# Tuning a minibinder against a peptidyl-prolyl isomerase

The target is a peptidyl-prolyl cis-trans isomerase from Betaproteobacteria.

Target sequence: MNRAAALGPADQGQRSLGRLLCLAALAAWLLPTQAQAQAPAPAPATGAAPAAPEPLKMGSPRTLPNGVEVTLTRAGRAPLSYPAATDSVKVHYEGTFEDGRVFDSSYERKQPATFPLNRVIPCWTQGVQQIPVGGAATLLCPAATAYGERGAGGGKIPPNTPLRFKVELLEIVGR

Starting binder: DDEGNLYYSPLEFMMIIKEFLKENKDKVDYENIDYEKLMSDFEKWLDENGEKYSEKAAKEFLKMKLKEWREAQ

Predicted starting complex, target first:
Amino acid sequence: MNRAAALGPADQGQRSLGRLLCLAALAAWLLPTQAQAQAPAPAPATGAAPAAPEPLKMGSPRTLPNGVEVTLTRAGRAPLSYPAATDSVKVHYEGTFEDGRVFDSSYERKQPATFPLNRVIPCWTQGVQQIPVGGAATLLCPAATAYGERGAGGGKIPPNTPLRFKVELLEIVGR
Amino acid sequence: DDEGNLYYSPLEFMMIIKEFLKENKDKVDYENIDYEKLMSDFEKWLDENGEKYSEKAAKEFLKMKLKEWREAQ
């Protein structure tokens, strides 16, 4: 087999890189569900969407298994509704370095942005799911959940740089 | 990551747009840009050209869009 990737070398081309990274990322995403034995077994009779996260307490950070820290800064609209990883979300956001310099801001563009949560950095994929519609939060992203050793933005985000985001969840597209 | 092969981040594209508009500030009124449409058009352009996301591809796309915007005026 592969000791870790019996199939990995055979699926070269790097166009399918996602297979190996997805498995590693999925392990990180699945650990909270699998390692958290207290996660309730879904009630099959409910017919509801995937279980919503427990609401955050305003101002109290929640540290996710991937190290992302989420702090709710504005309560959502009742009844609370949360995006899933498969949703697209419409947000206002501002990204800053630890020293406070802004590297990107939808407020500067005066337009919200819409992103599919399964195609953004892992910090957002996991962190924005903790924000109810109408709410806002601060995300503290360890570098590994942001752009890692590669960096991004033509050098604007250096390698191994943790990032901070303020995110307002305006709506879940199509819901 | 393998150099952005199929690994695409719309957040990263937004940062590239910001830098591109900064460099071309005198040529484009960035307040009238529909960023959602621009992102959708870039994804479509990648698919149509059989290209994968990269900073180079994003910059090529934006140079083309700048040319189109000037010619449409």
């Amino acid at each position: 087999m592969n000791r870790a990737a019996a199939l990995g070398p055979a699926d070269q081309g790097q166009r399918s890189l996602g297979r190996l990274l997805c498995l590693a990322a999925l392990a990180a995403w699945l650990l909270p569900t699998q390692a958290q034995a207290q996660a309730p077994a879904p009630a099959p009779a409910t017919g509801a969407a995937p279980a919503a996260p427990e609401p955050l307490k305003m101002g109290s950070p929640r540290t996710l298994p991937n190290g992302v820290e989420v702090t709710l800064t504005r309560a959502g609209r009742a009844p609370l509704s949360y995006p899933a990883a498969t949703d697209s979300v419409k947000v206002h956001y501002e990204g800053t370095f630890e020293d406070g310099r802004v590297f990107d801001s939808s407020y500067e563009r005066k337009q919200p942005a819409t992103f599919p949560l399964n195609r953004v950095i892992p910090c957002w994929t996991q962190g924005v799911q903790q924000i109810p519609v109408g709410g806002a939060a601060t995300l503290l992203c360890p570098a590994a959940t942001a752009y890692g050793e590669r960096g991004a933005g033509g050098g604007k985000i250096p390698p191994n740089t943790p990032l901070r985001f303020k995110v307002e969840l305006l709506e879940i597209v199509g819901r | 990551d393998d150099e952005g092969n199929l690994y695409y981040s719309p957040l990263e594209f937004m940062m590239i747009i910001k830098e591109f508009l900064k460099e071309n500030k005198d040529k484009v009124d960035y307040e009238n840009i529909d960023y959602e449409k621009l992102m959708s058009d870039f994804e479509k352009w990648l698919d149509e050209n059989g290209e994968k996301y990269s900073e180079k591809a994003a910059k090529e796309f934006l140079k083309m869009k700048l040319k189109e915007w000037r010619e449409a005026q």

All structures here are modelled, and every effect on binding is predicted from them rather than measured.

## The first helix and the target's aromatic pocket

The first variant, L11K, ranks far worse than the starting design, which is the initial baseline. L11, on the binder's first helix, sits among target residues Y93, F115, V120, I121 and W124. With lysine there, the model cannot place the binder reliably. The likely problem is the cost of burying a charge in such a greasy pocket, and leucine stays.

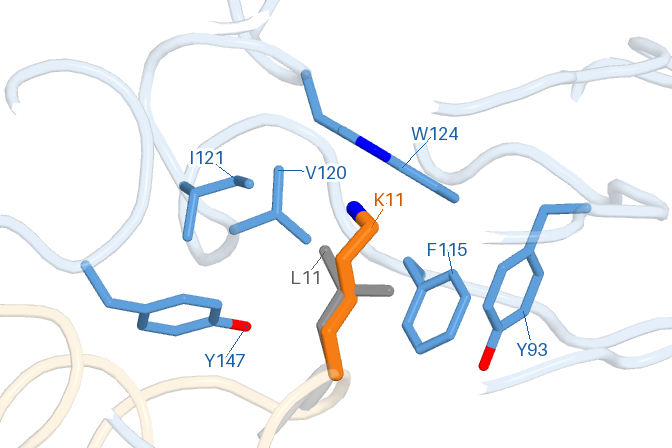
L11K overlaid on the baseline pose near target Y93, F115 and W124, with the old side chain gray, the new one orange and target residues blue. Throughout, dashed lines are the polar contacts of just the one model drawn; only those that persist from model to model count as bonds in the text.

Combining Y7W, E12K and E55D gives a variant that scores far below the baseline and is dropped. In the starting binder, loop residue Y7 has no consistent partner, third-helix E55 only grazes target G154, and first-helix E12 forms a salt bridge with target R150 while resting against A152. The variant has no dependable pose. Putting a positive charge opposite R150 is the obvious suspect, but the mutations are not tested separately.

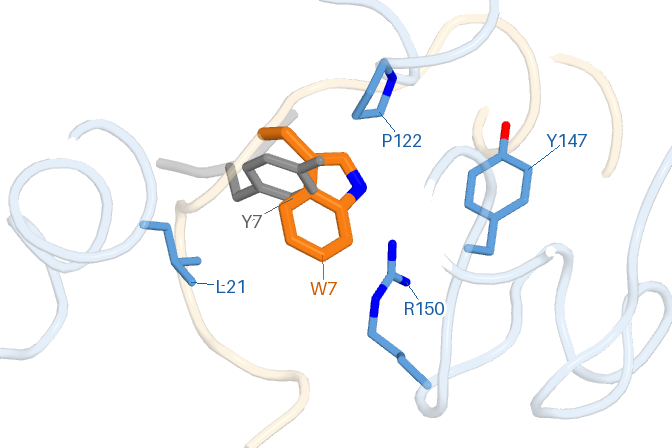
Y7W overlaid on the baseline pose, with target L21, P122, Y147 and R150.

M14D also comes out far behind in the prediction. The binder's M14 lies against target R109, so an aspartate might look like a natural salt-bridge partner, yet no convincing bound arrangement emerges. Arginine has a hydrocarbon stem as well as a charged tip, and a flexible, nonpolar methionine may suit that surface better than a short acid does. M14 is retained.

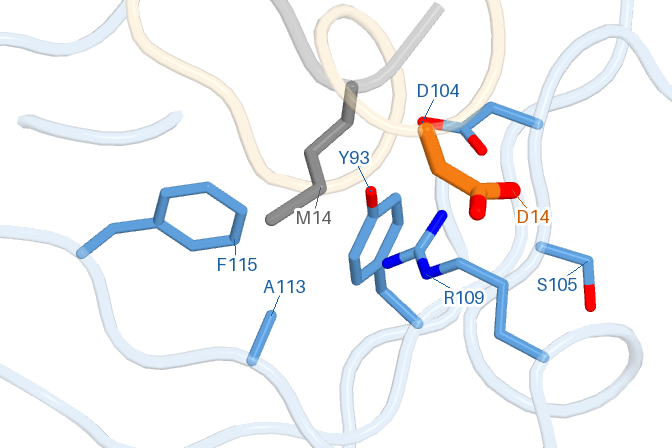
M14D overlaid on the baseline pose, near target D104, R109 and F115.

## Along the first helix and into the second

The next variant brings together M15F, K18R and E36D, and it ranks far better. At binder position 15, phenylalanine keeps methionine's contacts with target F103, G153 and I157, trades Y147 for A152 and K156, and meets D104 through a backbone hydrogen bond. Binder R18 preserves lysine's salt bridge to target E108, and also leans on F103 and hydrogen bonds to its backbone, as arginine's broad, donor-rich tip is well suited to do.

On the second helix, D36 keeps the hydrogen bonds to target T114 and its backbone, while settling against A113 and T114. Elsewhere, binder E12 picks up target Y147, and binder E55 picks up target G153. This variant alone cannot divide the credit, and all three mutations enter the baseline.

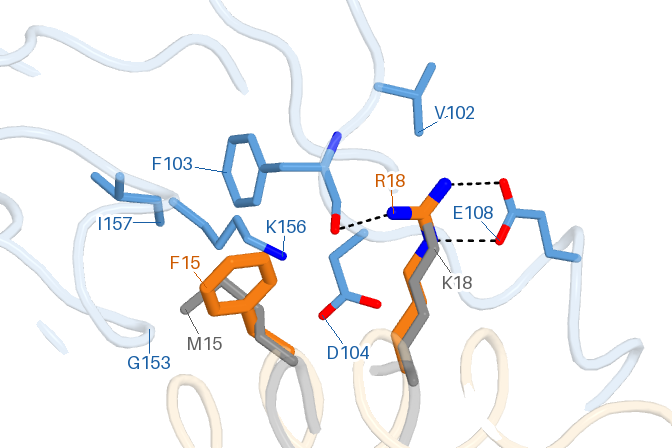
M15F and K18R beside target F103, D104, E108, K156 and I157.

E19A leaves the ranking essentially unchanged. The binder's first-helix E19 forms a salt bridge with target K156, whereas alanine simply rests against that lysine. The bridge apparently adds little, perhaps because water competes for both charges. The baseline keeps E19.

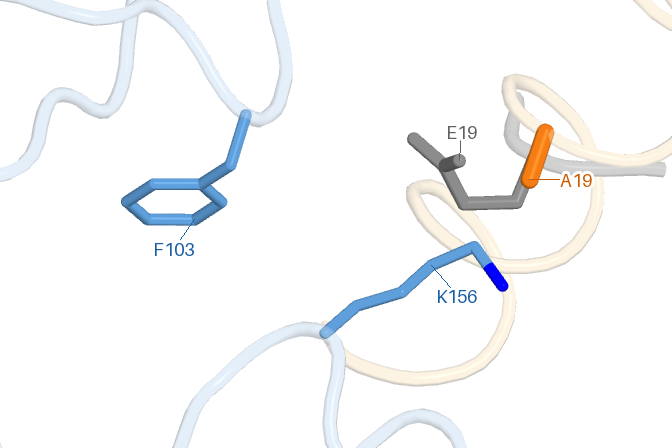
E19A with target F103 and K156.

With M14W, the design is much less likely to bind, by the model. Binder M14 touches target F115 in the current baseline. Tryptophan reaches target R109 and A113 as well, but binder D36 loses its own contact with A113. The large ring may crowd this junction between the binder's helices, so touching more of the target need not mean fitting it better. Methionine stays.

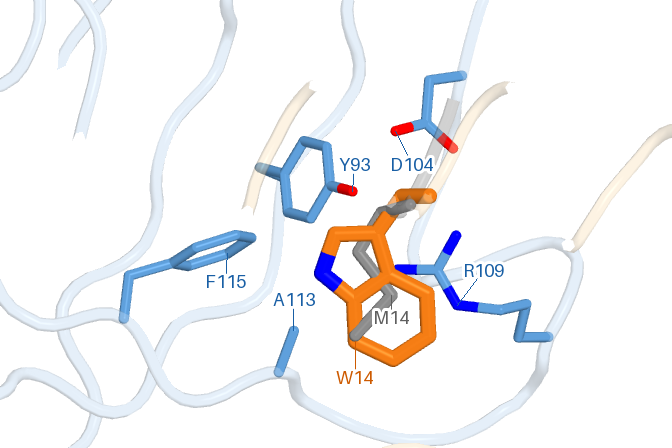
M14W among target R109, A113 and F115.

The conservative mutation L11I scores below the baseline. Leucine here contacts target Y93, F115, I121, W124 and F165. Isoleucine holds on to F115 and W124 and adds V120, but loses the others. Branching closer to the backbone probably keeps it from filling the pocket in the same way, and it is not adopted.

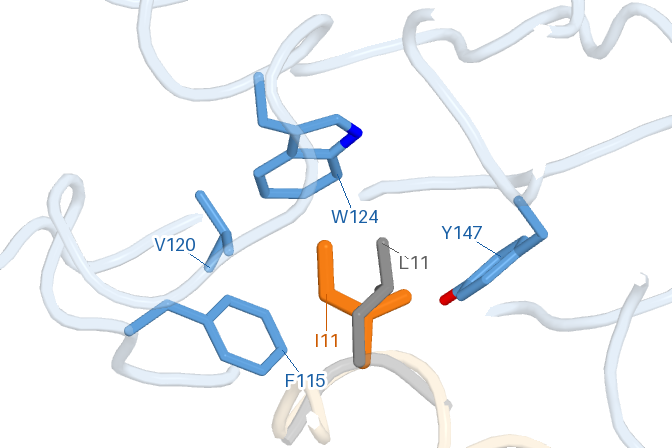
L11I, with the earlier binder overlaid on the variant's pose, near target F115, V120 and W124.

Reversing a charge with E19K puts the design behind in the prediction. The salt bridge to target K156 disappears, and the new lysine hardly reaches that residue. Since alanine gives up the same bridge at no clear cost, repulsion between the lysines is the more plausible explanation. E19 remains.

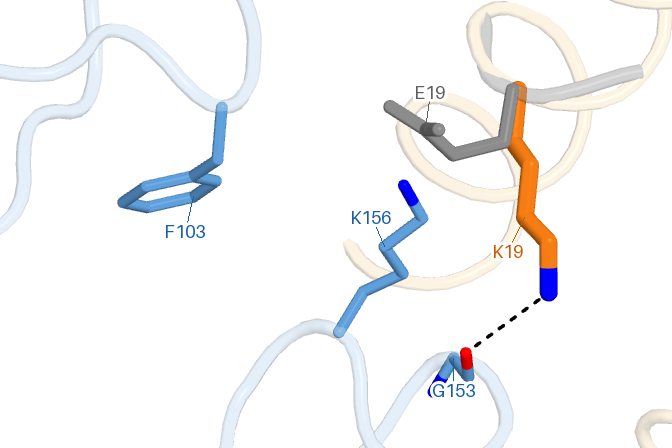
E19K with target F103, G153 and K156.

F15M, which restores the binder's original residue, ranks better and joins the baseline. Methionine lies against target F103, D104, Y147 and I157, giving up the ring's contacts with A152, G153 and K156. Binder E12 gains a hydrogen bond to the backbone of target G153, while binder E55 loses touch with that glycine. A flexible chain may fit this spot better than a rigid ring. The reversion also indicates that the earlier gain comes from K18R, E36D or both.

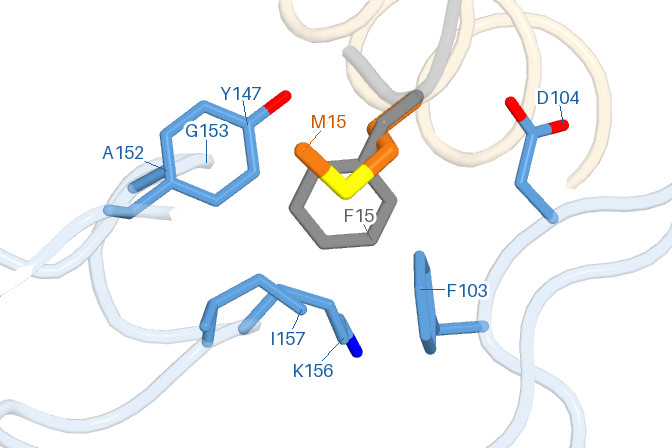
F15M among target F103, D104, Y147, G153 and I157.

## The second helix and the binder's loops

E43K scores about level with the baseline and is not kept. On the second helix, E43 forms a salt bridge with target R119, while lysine finds no lasting partner. Binder R18 also loses its contact with target D104. As at position 19, a salt bridge in the model appears dispensable.

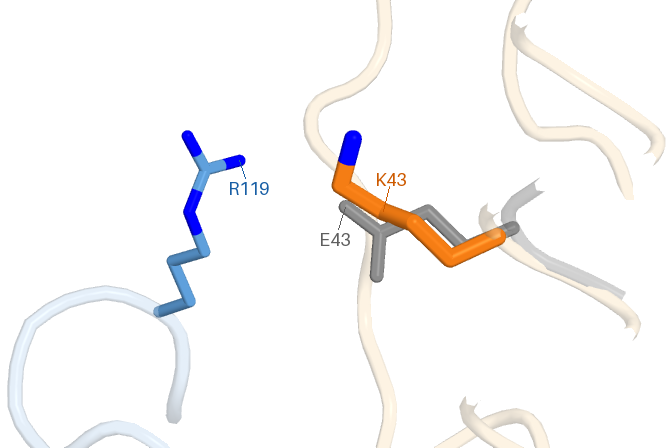
E43K with target R119.

The prediction hardly moves for D34S. In the loop before the binder's second helix, aspartate and serine both just brush target Q111, so there seems little to gain or lose. D34 stays.

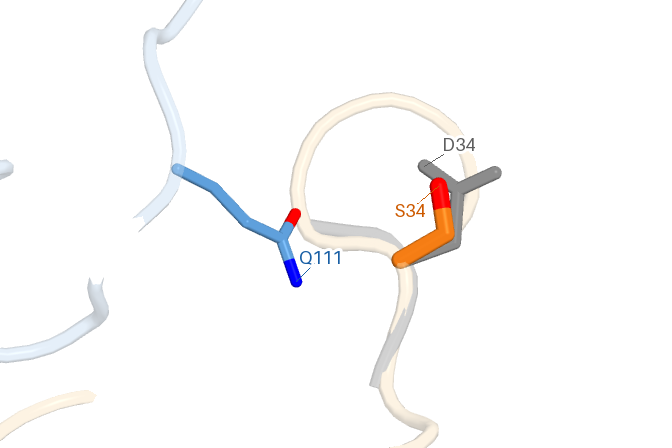
D34S with target Q111.

S9D comes out ahead in the prediction and is carried forward. In the loop leading into the first helix, serine only skims target R119 and Y147. Aspartate sits against Y147 and hydrogen bonds to it. A carboxylate is a good acceptor for a tyrosine hydroxyl, which plausibly accounts for the gain.

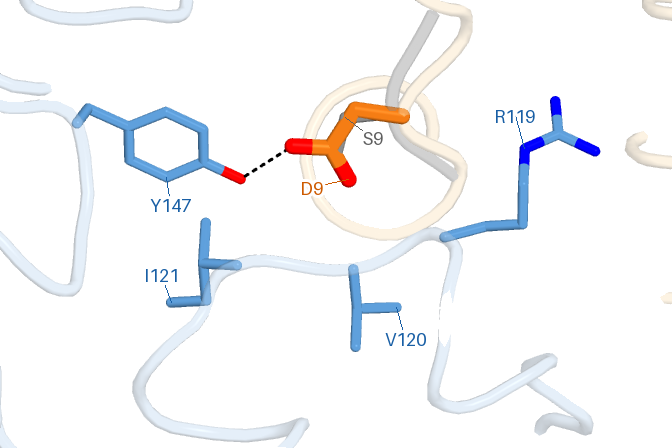
S9D near target R119, V120, I121 and Y147.

M39V ranks about the same as the new baseline. Second-helix M39 reaches target F115, but the shorter valine makes no persistent contact. Binder P10 and M14 lose target R119 and R109, respectively, while binder E55 gains target G154. Position 39 may matter little because the first helix also covers F115. The baseline keeps methionine.

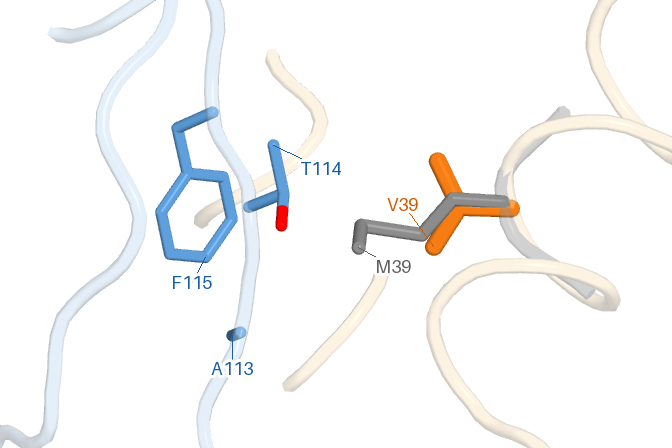
M39V near target A113, T114 and F115.

By the model, Y8Q makes binding less likely, so tyrosine is retained. Either residue in this binder loop makes only glancing contact with target R119. Binder P10 and L11 gain target V120, and binder M39 loses target F115, a loss tolerated in M39V. These contacts do not explain the drop.

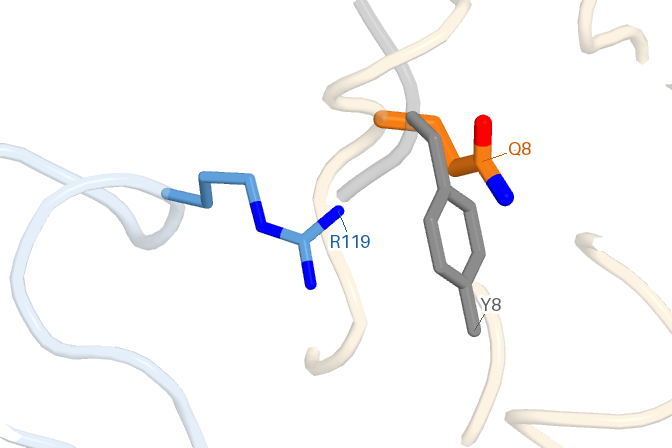
Y8Q with target R119.

D9I ranks worse and is set aside. Isoleucine gives up aspartate's hydrogen bond and packing with target Y147, and merely grazes R119. Binder E12 also loses its hydrogen bonds to target Y147 and G153, and binder R18 slips off target D104, although binder Y7 gains target R150. Together with S9D, this suggests that aspartate supports a local polar network that neither serine nor isoleucine fully supplies.

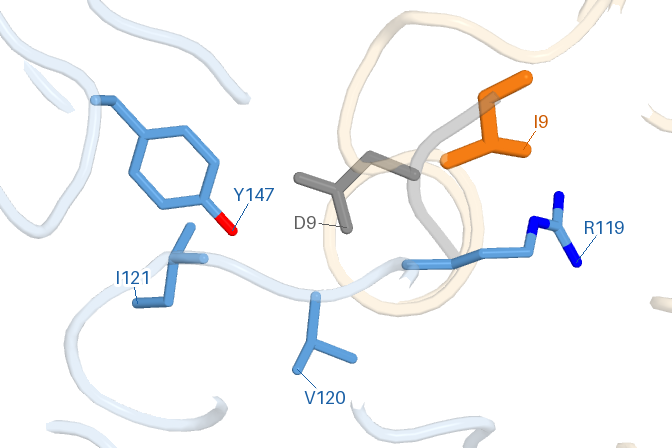
D9I near target R119, V120, I121 and Y147.

## The whole interface

The best design carries S9D, K18R and E36D, and ranks far above the starting binder in the prediction.

Final binder: DDEGNLYYDPLEFMMIIREFLKENKDKVDYENIDYDKLMSDFEKWLDENGEKYSEKAAKEFLKMKLKEWREAQ

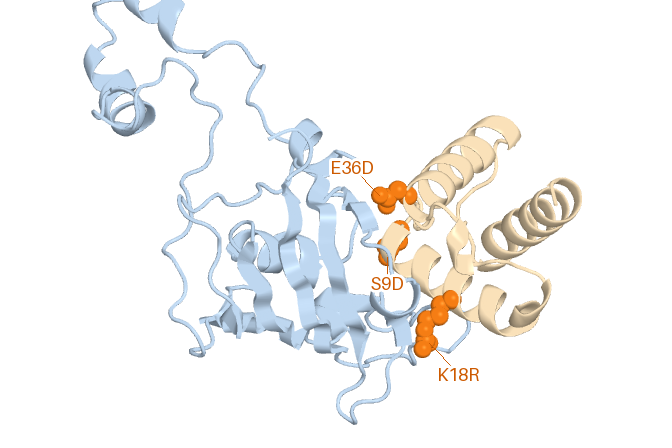
The final complex, with the target pale blue, the binder pale orange and side chains that differ from the start as orange spheres.

The predictions favor a carefully shaped nonpolar face on the binder's first helix: leucine at 11 in the target's aromatic pocket, methionine at 14 against target R109 and F115, and methionine at 15 against target F103, Y147 and I157. They disfavor lysine or isoleucine at 11, aspartate or tryptophan at 14, and phenylalanine at 15.

Around that core, they favor aspartate at 9 for target Y147, and the pairing of arginine at 18, facing target F103 and E108, with aspartate at 36, facing target T114. Keeping glutamate at 12 opposite target R150 looks prudent, though it is never changed alone. Tyrosine is preferred to glutamine at 8, and a positive charge at 19, beside target K156, is best avoided. Binder positions 34, 39 and 43 tolerate the mutations tried with little predicted effect on binding.